# Antibody Fv variants against a SnoaL-like protein

The target is a SnoaL-like protein from Microbacterium agarici, possibly a single domain of it. The site spans a strand stretch from Glu48 to Leu52, helical Arg55, Arg58 and Glu59, a loop carrying Ile61 to Thr65, and a patch around Thr92, Ile94 and Leu118.

Target sequence: MEINLPSDCGNAPRTIIVGEFVAKWAQGESDAVAEWLADEARWSIVGEGTHLGPRGSREAIPRITAERLDVLSIVAHGRFASCDGYLEAGTTRIAFSHVFRFAGASKSAKVAELRTYLVQTS

Starting Fv: VH: EVQLLESGGGLVRPGGSLRLSCAASEFTFDDYYMVWVRQAPGKGLEWVSAISYDGSNTYYADSVKSRFTISRDNSKNTLYLQMNSLRAEDTAVYYCARNIGPRSDASDLWGRGTLVTVSS VL: QSVLTQPPSVSAAPGQKVAVSCSGSSSNIGASYVSWYQQLPGTAPKLLIYDNKPASSGIPDRFSGSKSGTSATLGITGLQTGDEADYYCGTSTILPRREVFGGGTRLTVL

Predicted complex (target, then binder):
């Protein structure tokens, strides 16, 4: 998989964590993603379902076997973060946005809430 | 040797109800999404419903939405389909199936099916 | 009717080869795996090919799958009378999450 992360979003620990999270998510590495989820985490794939706890990563990884991930932006402020971008396979393109709420302000805090928006654009 | 076995099919009048069961054995039931697929006599396969491994998410074909309820009891390794407000168009063999994995809707294990006939 | 389009029937003599086509769209075959199911007369479907590979080690290698764009093909070589069955392609939609099937292709071995 080709992975393109933005170069202009700074090097704050939470920005780096989100970049690593979305890369592992795009690769379908559910165990790696689960390590960031709090025990009571709620991960909503908006319009599809809500998945609870670290096991929810097994449900929330992409159903597309992507060849390319392009992350356009990563924004972090306090215990919130977001990112957006595209997954691609062949002629198919899925736009995504993730909105994170961490359990606290520390860099080691786990994800408490995650909302993922998916839109097929081609 | 039989890993999925459906039961509860039968003859019912339009507007009636039936509950299908599917007993699973010889695999870890709560690691898998489970699925109902039906086949009307002489017709093709139609996906009906699916349920996540812990039952927290359910999915339905538009043709059965609001009338059918999929559920599971992981302590009994059993999948269910509650069918209400049955119509003649629901007449089919109903197959219980196991999804190959969480990233896929393909089914690698199928029961032998149970016949539901909706007729006046 | 069916989201995926298959020819209603194909036929060939024993020992020959056939191809069964399956046509979809960018929102299904174009974005996802393709599966092929064999349904022998009077039996439940059996997963034959998943993501262009045999579904299990018991599947003869004369069965093969391929996918190009929004279309898929099941290839069967060395036809035997026991291959006479209905064949269904399947795939998932990305949004909403569900499996969709082709209408089925009846293979007759003459």

Binder residues are labelled VH or VL, and unlabelled residues belong to the target. Numbering is sequential along each chain rather than following an antibody scheme. All structures and binding effects are computed, and none has been tested experimentally.

## VL Tyr33→Ile

VL Tyr33, in CDR-L1, has no steady target contact. Once isoleucine is in place, the Fv is predicted to bind more tightly, and the edit is kept. The new residue makes no steady contact either, but the VH Pro102 backbone gains a hydrogen bond to Arg63, suggesting an indirect effect on neighboring loops.

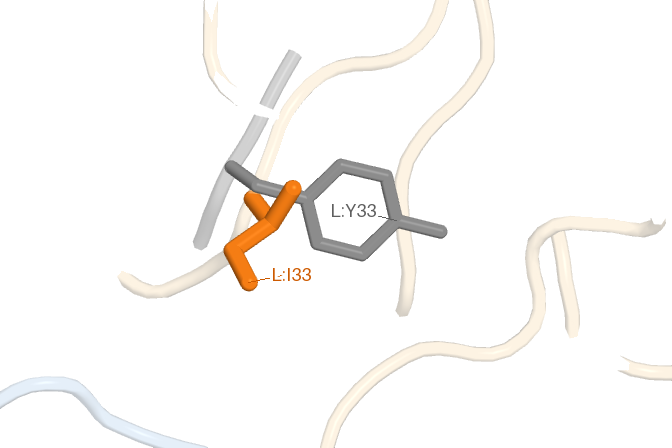
VL Tyr33→Ile, with the old side chain gray and the new one orange; target residues, blue in these close-ups, are too distant to appear. Throughout, dashed lines are the polar contacts of just the one model drawn; the description keeps to bonds found in a majority of the models.

## VH Tyr33→Gln / VH Arg103→Ala / VL Arg97→Glu

VH Tyr33 packs against and hydrogen-bonds to Glu59. VH Arg103 contacts Ile61 and the Pro62 backbone, while VL Arg97 bonds to Glu48 through backbone and lies against Arg63. Against the best design so far, the computed outcome is strongly negative for binding. Both new VH residues only graze the target. VL Glu97 forms a salt bridge with Arg63 but sits near the like-charged Glu48. Lost packing and repulsion may both contribute.

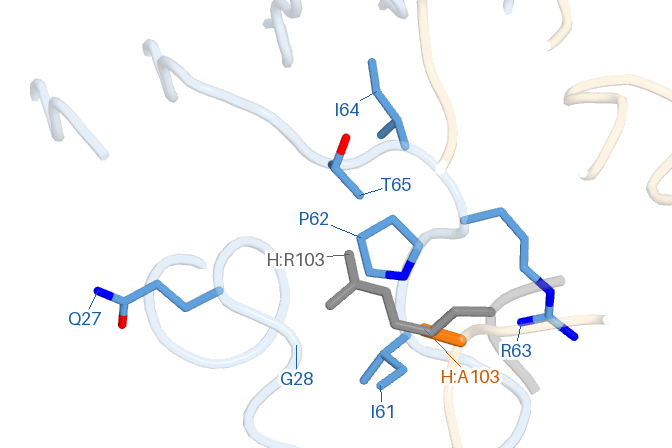
VH Arg103→Ala beside target residues including Ile61, Pro62 and Arg63.

## VL Ile94→Val

VL Ile94, in CDR-L3, packs against Arg63, Ile64 and the target's own Ile94. One would expect this variant to bind about as tightly as the best design so far. Valine retains only the contact with target Ile94, so the extra reach seems dispensable. VL Ile94 stays.

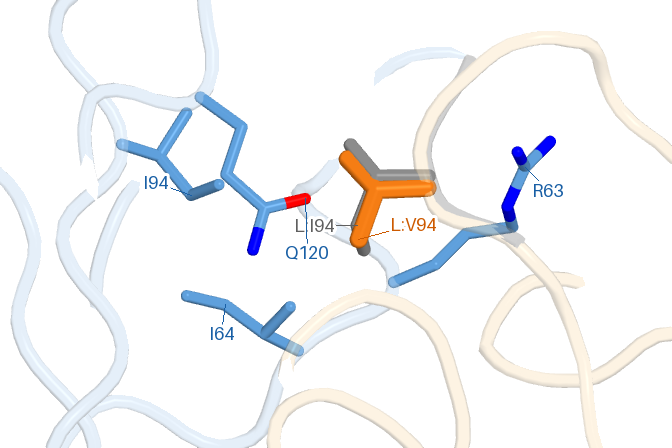
VL Ile94→Val with target Arg63, Ile64, Ile94 and Gln120.

## VH Tyr53→Asp

VH Tyr53, in CDR-H2, rests against Glu59. Following the edit, modeled binding is weaker. Aspartate gains a salt bridge to Arg55 but places negative charge near Glu59, and VH Asp30 loses its backbone bond to Arg55. Repulsion and the missing ring probably outweigh the new ion pair.

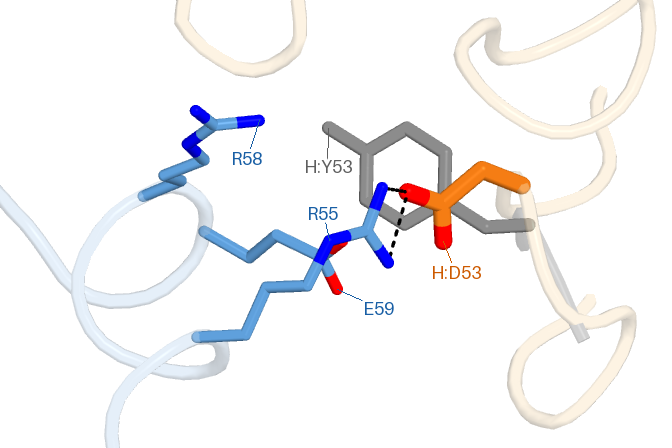
VH Tyr53→Asp with Arg55, Arg58 and Glu59.

## VL Leu95→Met

VL Leu95, in CDR-L3, packs against Glu48 and Leu118. With methionine in place, the Fv is predicted to bind as before, and leucine stays. Methionine holds only the Glu48 contact, which suggests some latitude in hydrophobic shape here.

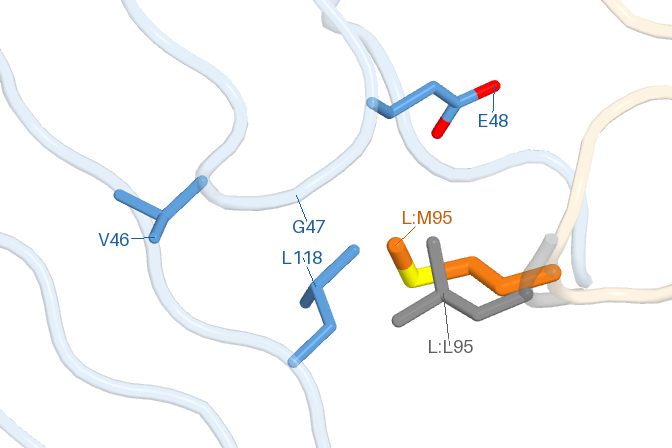
VL Leu95→Met near Glu48 and Leu118.

## VH Asp30→Glu

VH Asp30, in CDR-H1, makes a backbone hydrogen bond to Arg55. The computed outcome is flat for binding, so aspartate remains. Glutamate only brushes Arg55, but it preserves the negative charge, which may be enough.

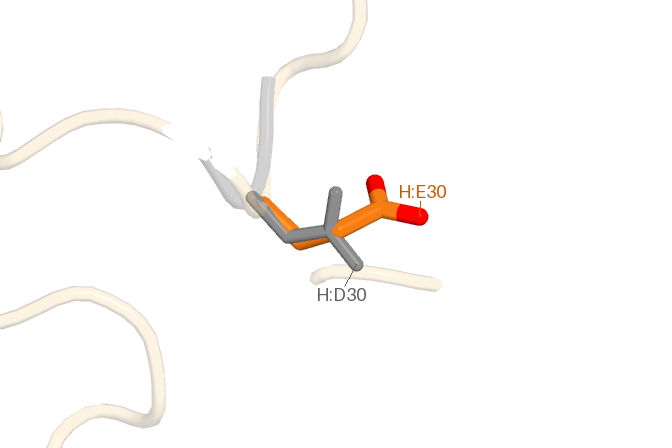
VH Asp30→Glu, with no target residue close enough to draw.

## VL Thr93→Asp

VL Thr93, in CDR-L3, makes only slight contact with Arg63. One would expect the variant to match the best design so far in binding, and it is not kept. Aspartate adds a backbone hydrogen bond to Arg63, while VH Pro102 and VL Ser92 lose their bonds to that residue. The changes may simply cancel.

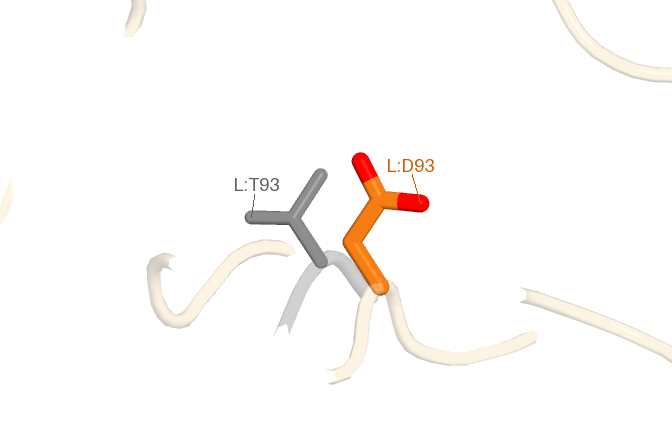
VL Thr93→Asp, with no target residue in drawing range.

## VH Tyr33→Phe

VH Tyr33, in CDR-H1, meets Glu59 through both packing and a hydrogen bond. Following this edit, predicted binding is as strong as before, and tyrosine is retained. Phenylalanine keeps the packing without the bond, so the hydroxyl appears to add little.

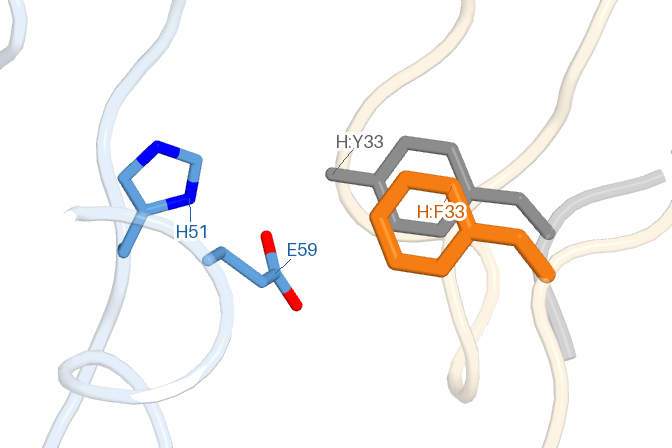
VH Tyr33→Phe with His51 and Glu59.

## VL Ser92→Glu

VL Ser92, in CDR-L3, hydrogen-bonds to Arg63. Once glutamate replaces it, the Fv is predicted to bind more loosely. Despite its complementary charge, glutamate hardly reaches Arg63, and the salt bridge from VH Asp105 to that arginine disappears. The longer side chain may disturb the arrangement around Arg63.

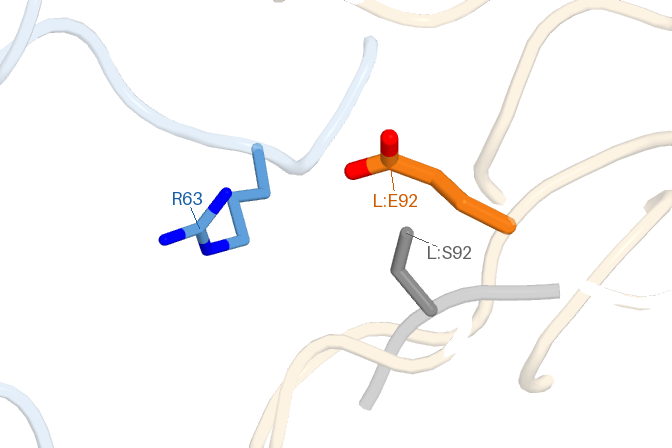
VL Ser92→Glu beside Arg63.

## VL Leu95→Phe

VL Leu95 lies against Glu48 and Leu118. Computed binding is level with the best design so far, so leucine again stays. The ring packs against Leu118, while VL Arg97 picks up packing with Glu48. As with methionine, another sizeable hydrophobe seems to serve.

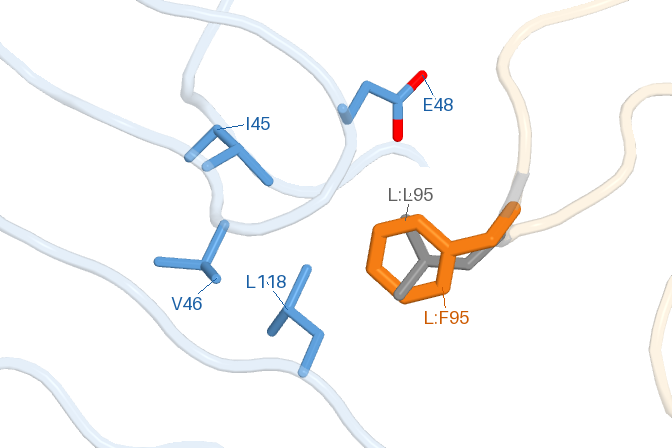
VL Leu95→Phe near Ile45, Val46, Glu48 and Leu118.

## VH Tyr53→His / VH Thr58→Ala / VL Pro96→Ala

VH Tyr53 packs against Glu59, VH Thr58 has no steady contact, and VL Pro96 grazes Glu48. One would expect this variant to bind more tightly than the best design so far, and all three edits carry forward.

VH His53 packs against Arg55 and hydrogen-bonds to Glu59, while VH Ala58 remains out of contact. VL Ala96 makes a backbone bond to Arg63, and VH Tyr59 now packs against and bonds to Glu48. Histidine plausibly suits its spot by offering a polar ring without aspartate's negative charge, but no edit can be credited alone.

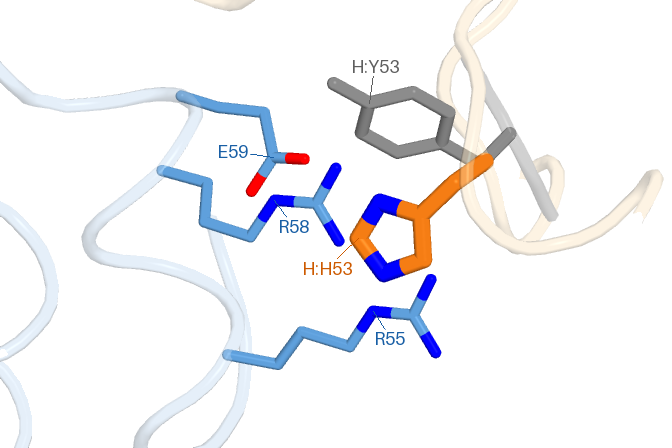
VH Tyr53→His with Arg55, Arg58 and Glu59.

## VH Asp31→Trp / VH Tyr33→His / VL Leu95→Glu

VH Asp31 forms a salt bridge with Arg55 and a backbone bond to Arg58. VH Tyr33 packs against Glu59, and VL Leu95 against target Ile94, Leu118 and Gln120. Following these edits, predicted binding is far weaker. The modeled placement is too uncertain to assign contacts. Removing a salt bridge and putting charge on a hydrophobic patch are both possible causes.

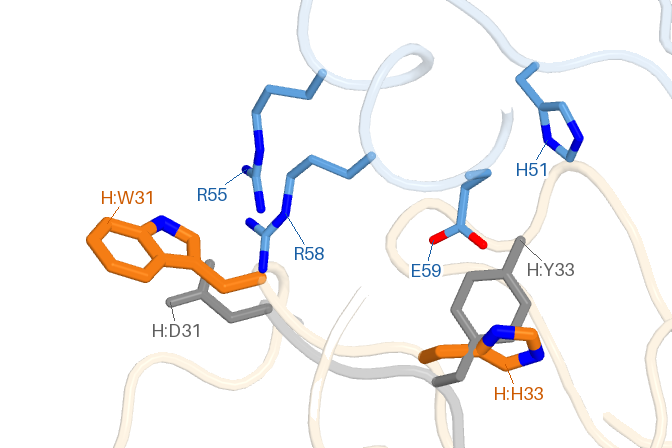
VH Asp31→Trp and VH Tyr33→His near His51, Arg55, Arg58 and Glu59.

## VH Tyr33→Asn / VH Pro102→Ala / VL Arg97→Met

VH Tyr33 rests on Glu59, and VH Pro102 on Arg58 and Ile61. VL Arg97 forms a salt bridge with Glu48, bonds to the Glu59 backbone and lies against Arg63. With these edits in place, the Fv is predicted to bind more loosely. VH Asn33 still touches Glu59, but VH Ala102 has no steady contact and VL Met97 keeps only the Arg63 packing. VH Tyr59 also loses its bond to Glu48, so weaker engagement of that glutamate may be part of the cost.

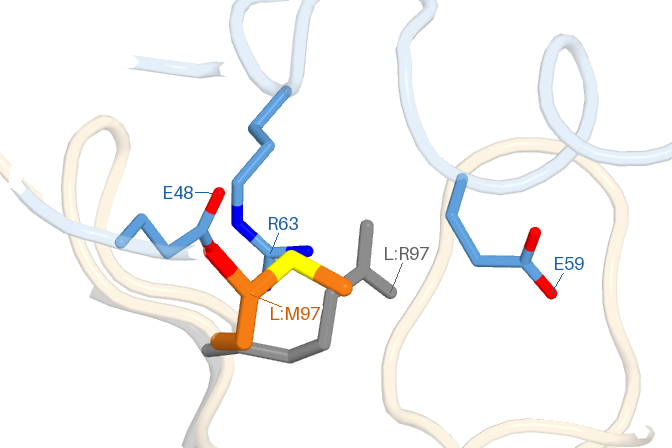
VL Arg97→Met with Glu48, Glu59 and Arg63.

## VH Asp105→Ala

VH Asp105, in CDR-H3, forms a salt bridge with Arg63. The computed outcome is neutral for binding, and aspartate stays. Alanine makes no steady contact, but VH Arg103 gains contacts with Arg63 and the Pro62 backbone, perhaps compensating.

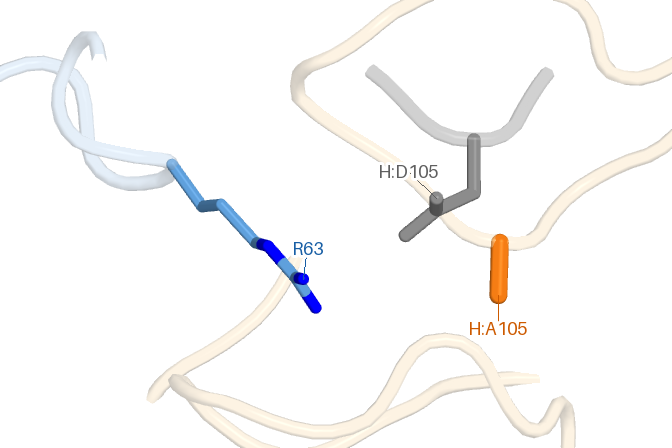
VH Asp105→Ala beside Arg63.

## VL Ser32→Thr

VL Ser32, in CDR-L1, lightly touches Arg63 and Thr65. One would expect the variant to bind much more tightly than the best design so far, and the edit is kept. Threonine touches the same residues just as lightly, so the contacts do not explain the gain. Its branched side chain might steady the loop.

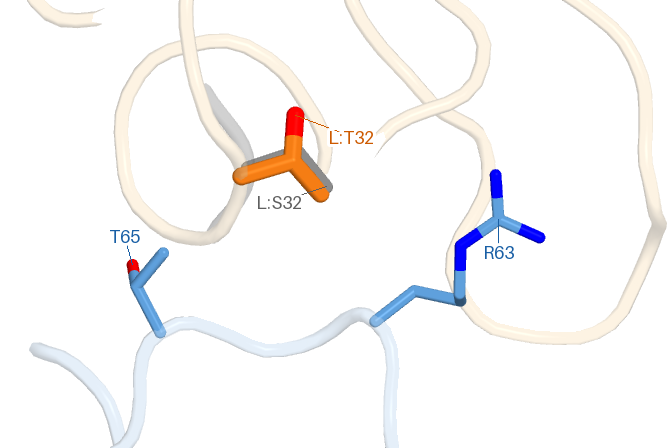
VL Ser32→Thr with Arg63 and Thr65.

## VH Arg103→Tyr / VL Thr32→Ser / VL Ser92→Gln

All three original residues graze Arg63, with VH Arg103 also brushing Gly28 and Ile61, and VL Thr32 brushing Thr65. Following the edits, modeled binding is much weaker. VH Tyr103 packs against Ile61, and VL Gln92 packs against Arg63 and bonds to its backbone. However, VL Ser32 only skims Arg63, and VL Ala31 loses a backbone bond to Thr65. Undoing the threonine edit could account for much of the drop.

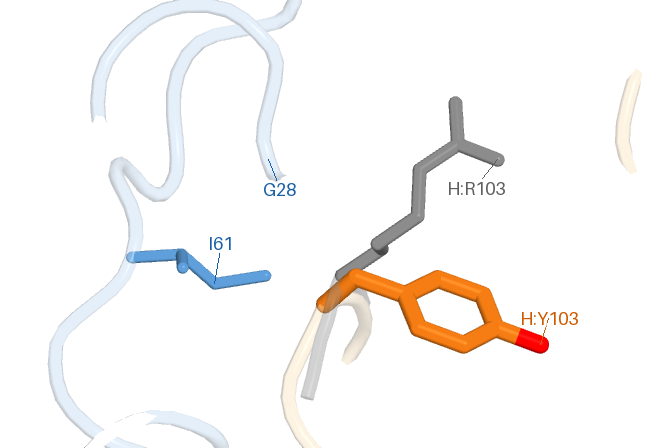
VH Arg103→Tyr with Gly28 and Ile61.

## VH Ser56→Asp / VH Pro102→Leu / VL Leu95→Ala

VH Ser56 skims Thr50 and Leu52, VH Pro102 packs against Glu59 and Ile61, and VL Leu95 against Leu118. Once these edits are made, the Fv is predicted to bind far more loosely. VH Asp56 only brushes Leu52, VH Leu102 packs against Arg58 instead, and VL Ala95 loses Leu118. The VL Arg97 salt bridge to Glu59 also goes. Lost packing on both chains probably contributes.

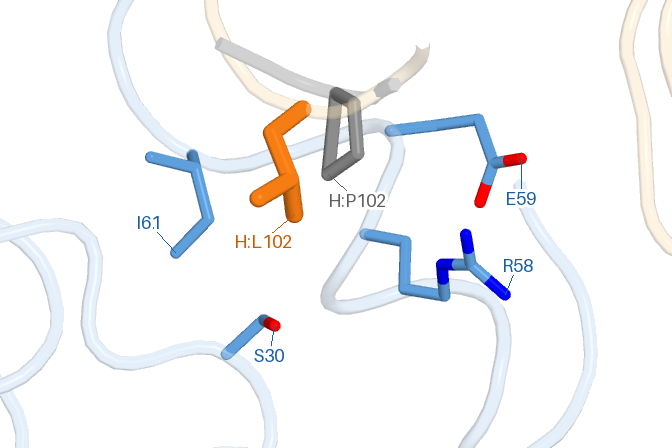
VH Pro102→Leu with Ser30, Arg58, Glu59 and Ile61.

## Final design

The best design overall combines VH Tyr53→His / VH Thr58→Ala with VL Ser32→Thr / VL Tyr33→Ile / VL Pro96→Ala. It is predicted to bind far better than the starting Fv, with a confidently modeled interface.

Final Fv: VH: EVQLLESGGGLVRPGGSLRLSCAASEFTFDDYYMVWVRQAPGKGLEWVSAISHDGSNAYYADSVKSRFTISRDNSKNTLYLQMNSLRAEDTAVYYCARNIGPRSDASDLWGRGTLVTVSS VL: QSVLTQPPSVSAAPGQKVAVSCSGSSSNIGATIVSWYQQLPGTAPKLLIYDNKPASSGIPDRFSGSKSGTSATLGITGLQTGDEADYYCGTSTILARREVFGGGTRLTVL

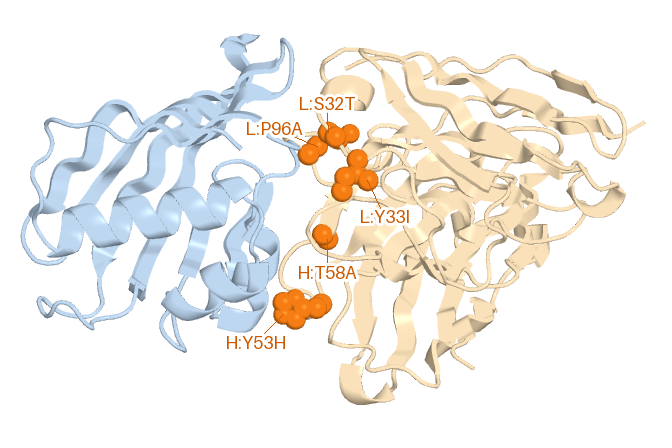
The final complex, with the target pale blue, the Fv pale orange and side chains that differ from the start as orange spheres.

## What the target wants

The predictions favor matching the target's alternating charges. Acidic VH Asp30 and VH Asp31 pair with Arg55, while basic VL Arg97 bridges Glu48 and Glu59. Rings line the same surface: tyrosine or phenylalanine at VH 33 against Glu59, VH His53 against Arg55, and VH Tyr59 against Glu48.

Nonpolar packing comes from VH Pro102 at Ile61, isoleucine or valine at VL 94 against target Ile94, and a sizeable hydrophobe at VL 95 near Leu118. CDR-L1 holds Thr65 and Thr92 largely through backbone bonds. There the predictions favor VL Thr32 and VL Ile33, although neither makes much direct contact.

The edits most clearly disfavored are aspartate at VH 53 and glutamate at VL 92, even though each lies near a target arginine. Replacing VH Pro102, VH Arg103 or VL Arg97, or making VL 95 small or charged, also accompanies weaker predicted binding, but that evidence comes only from combined edits.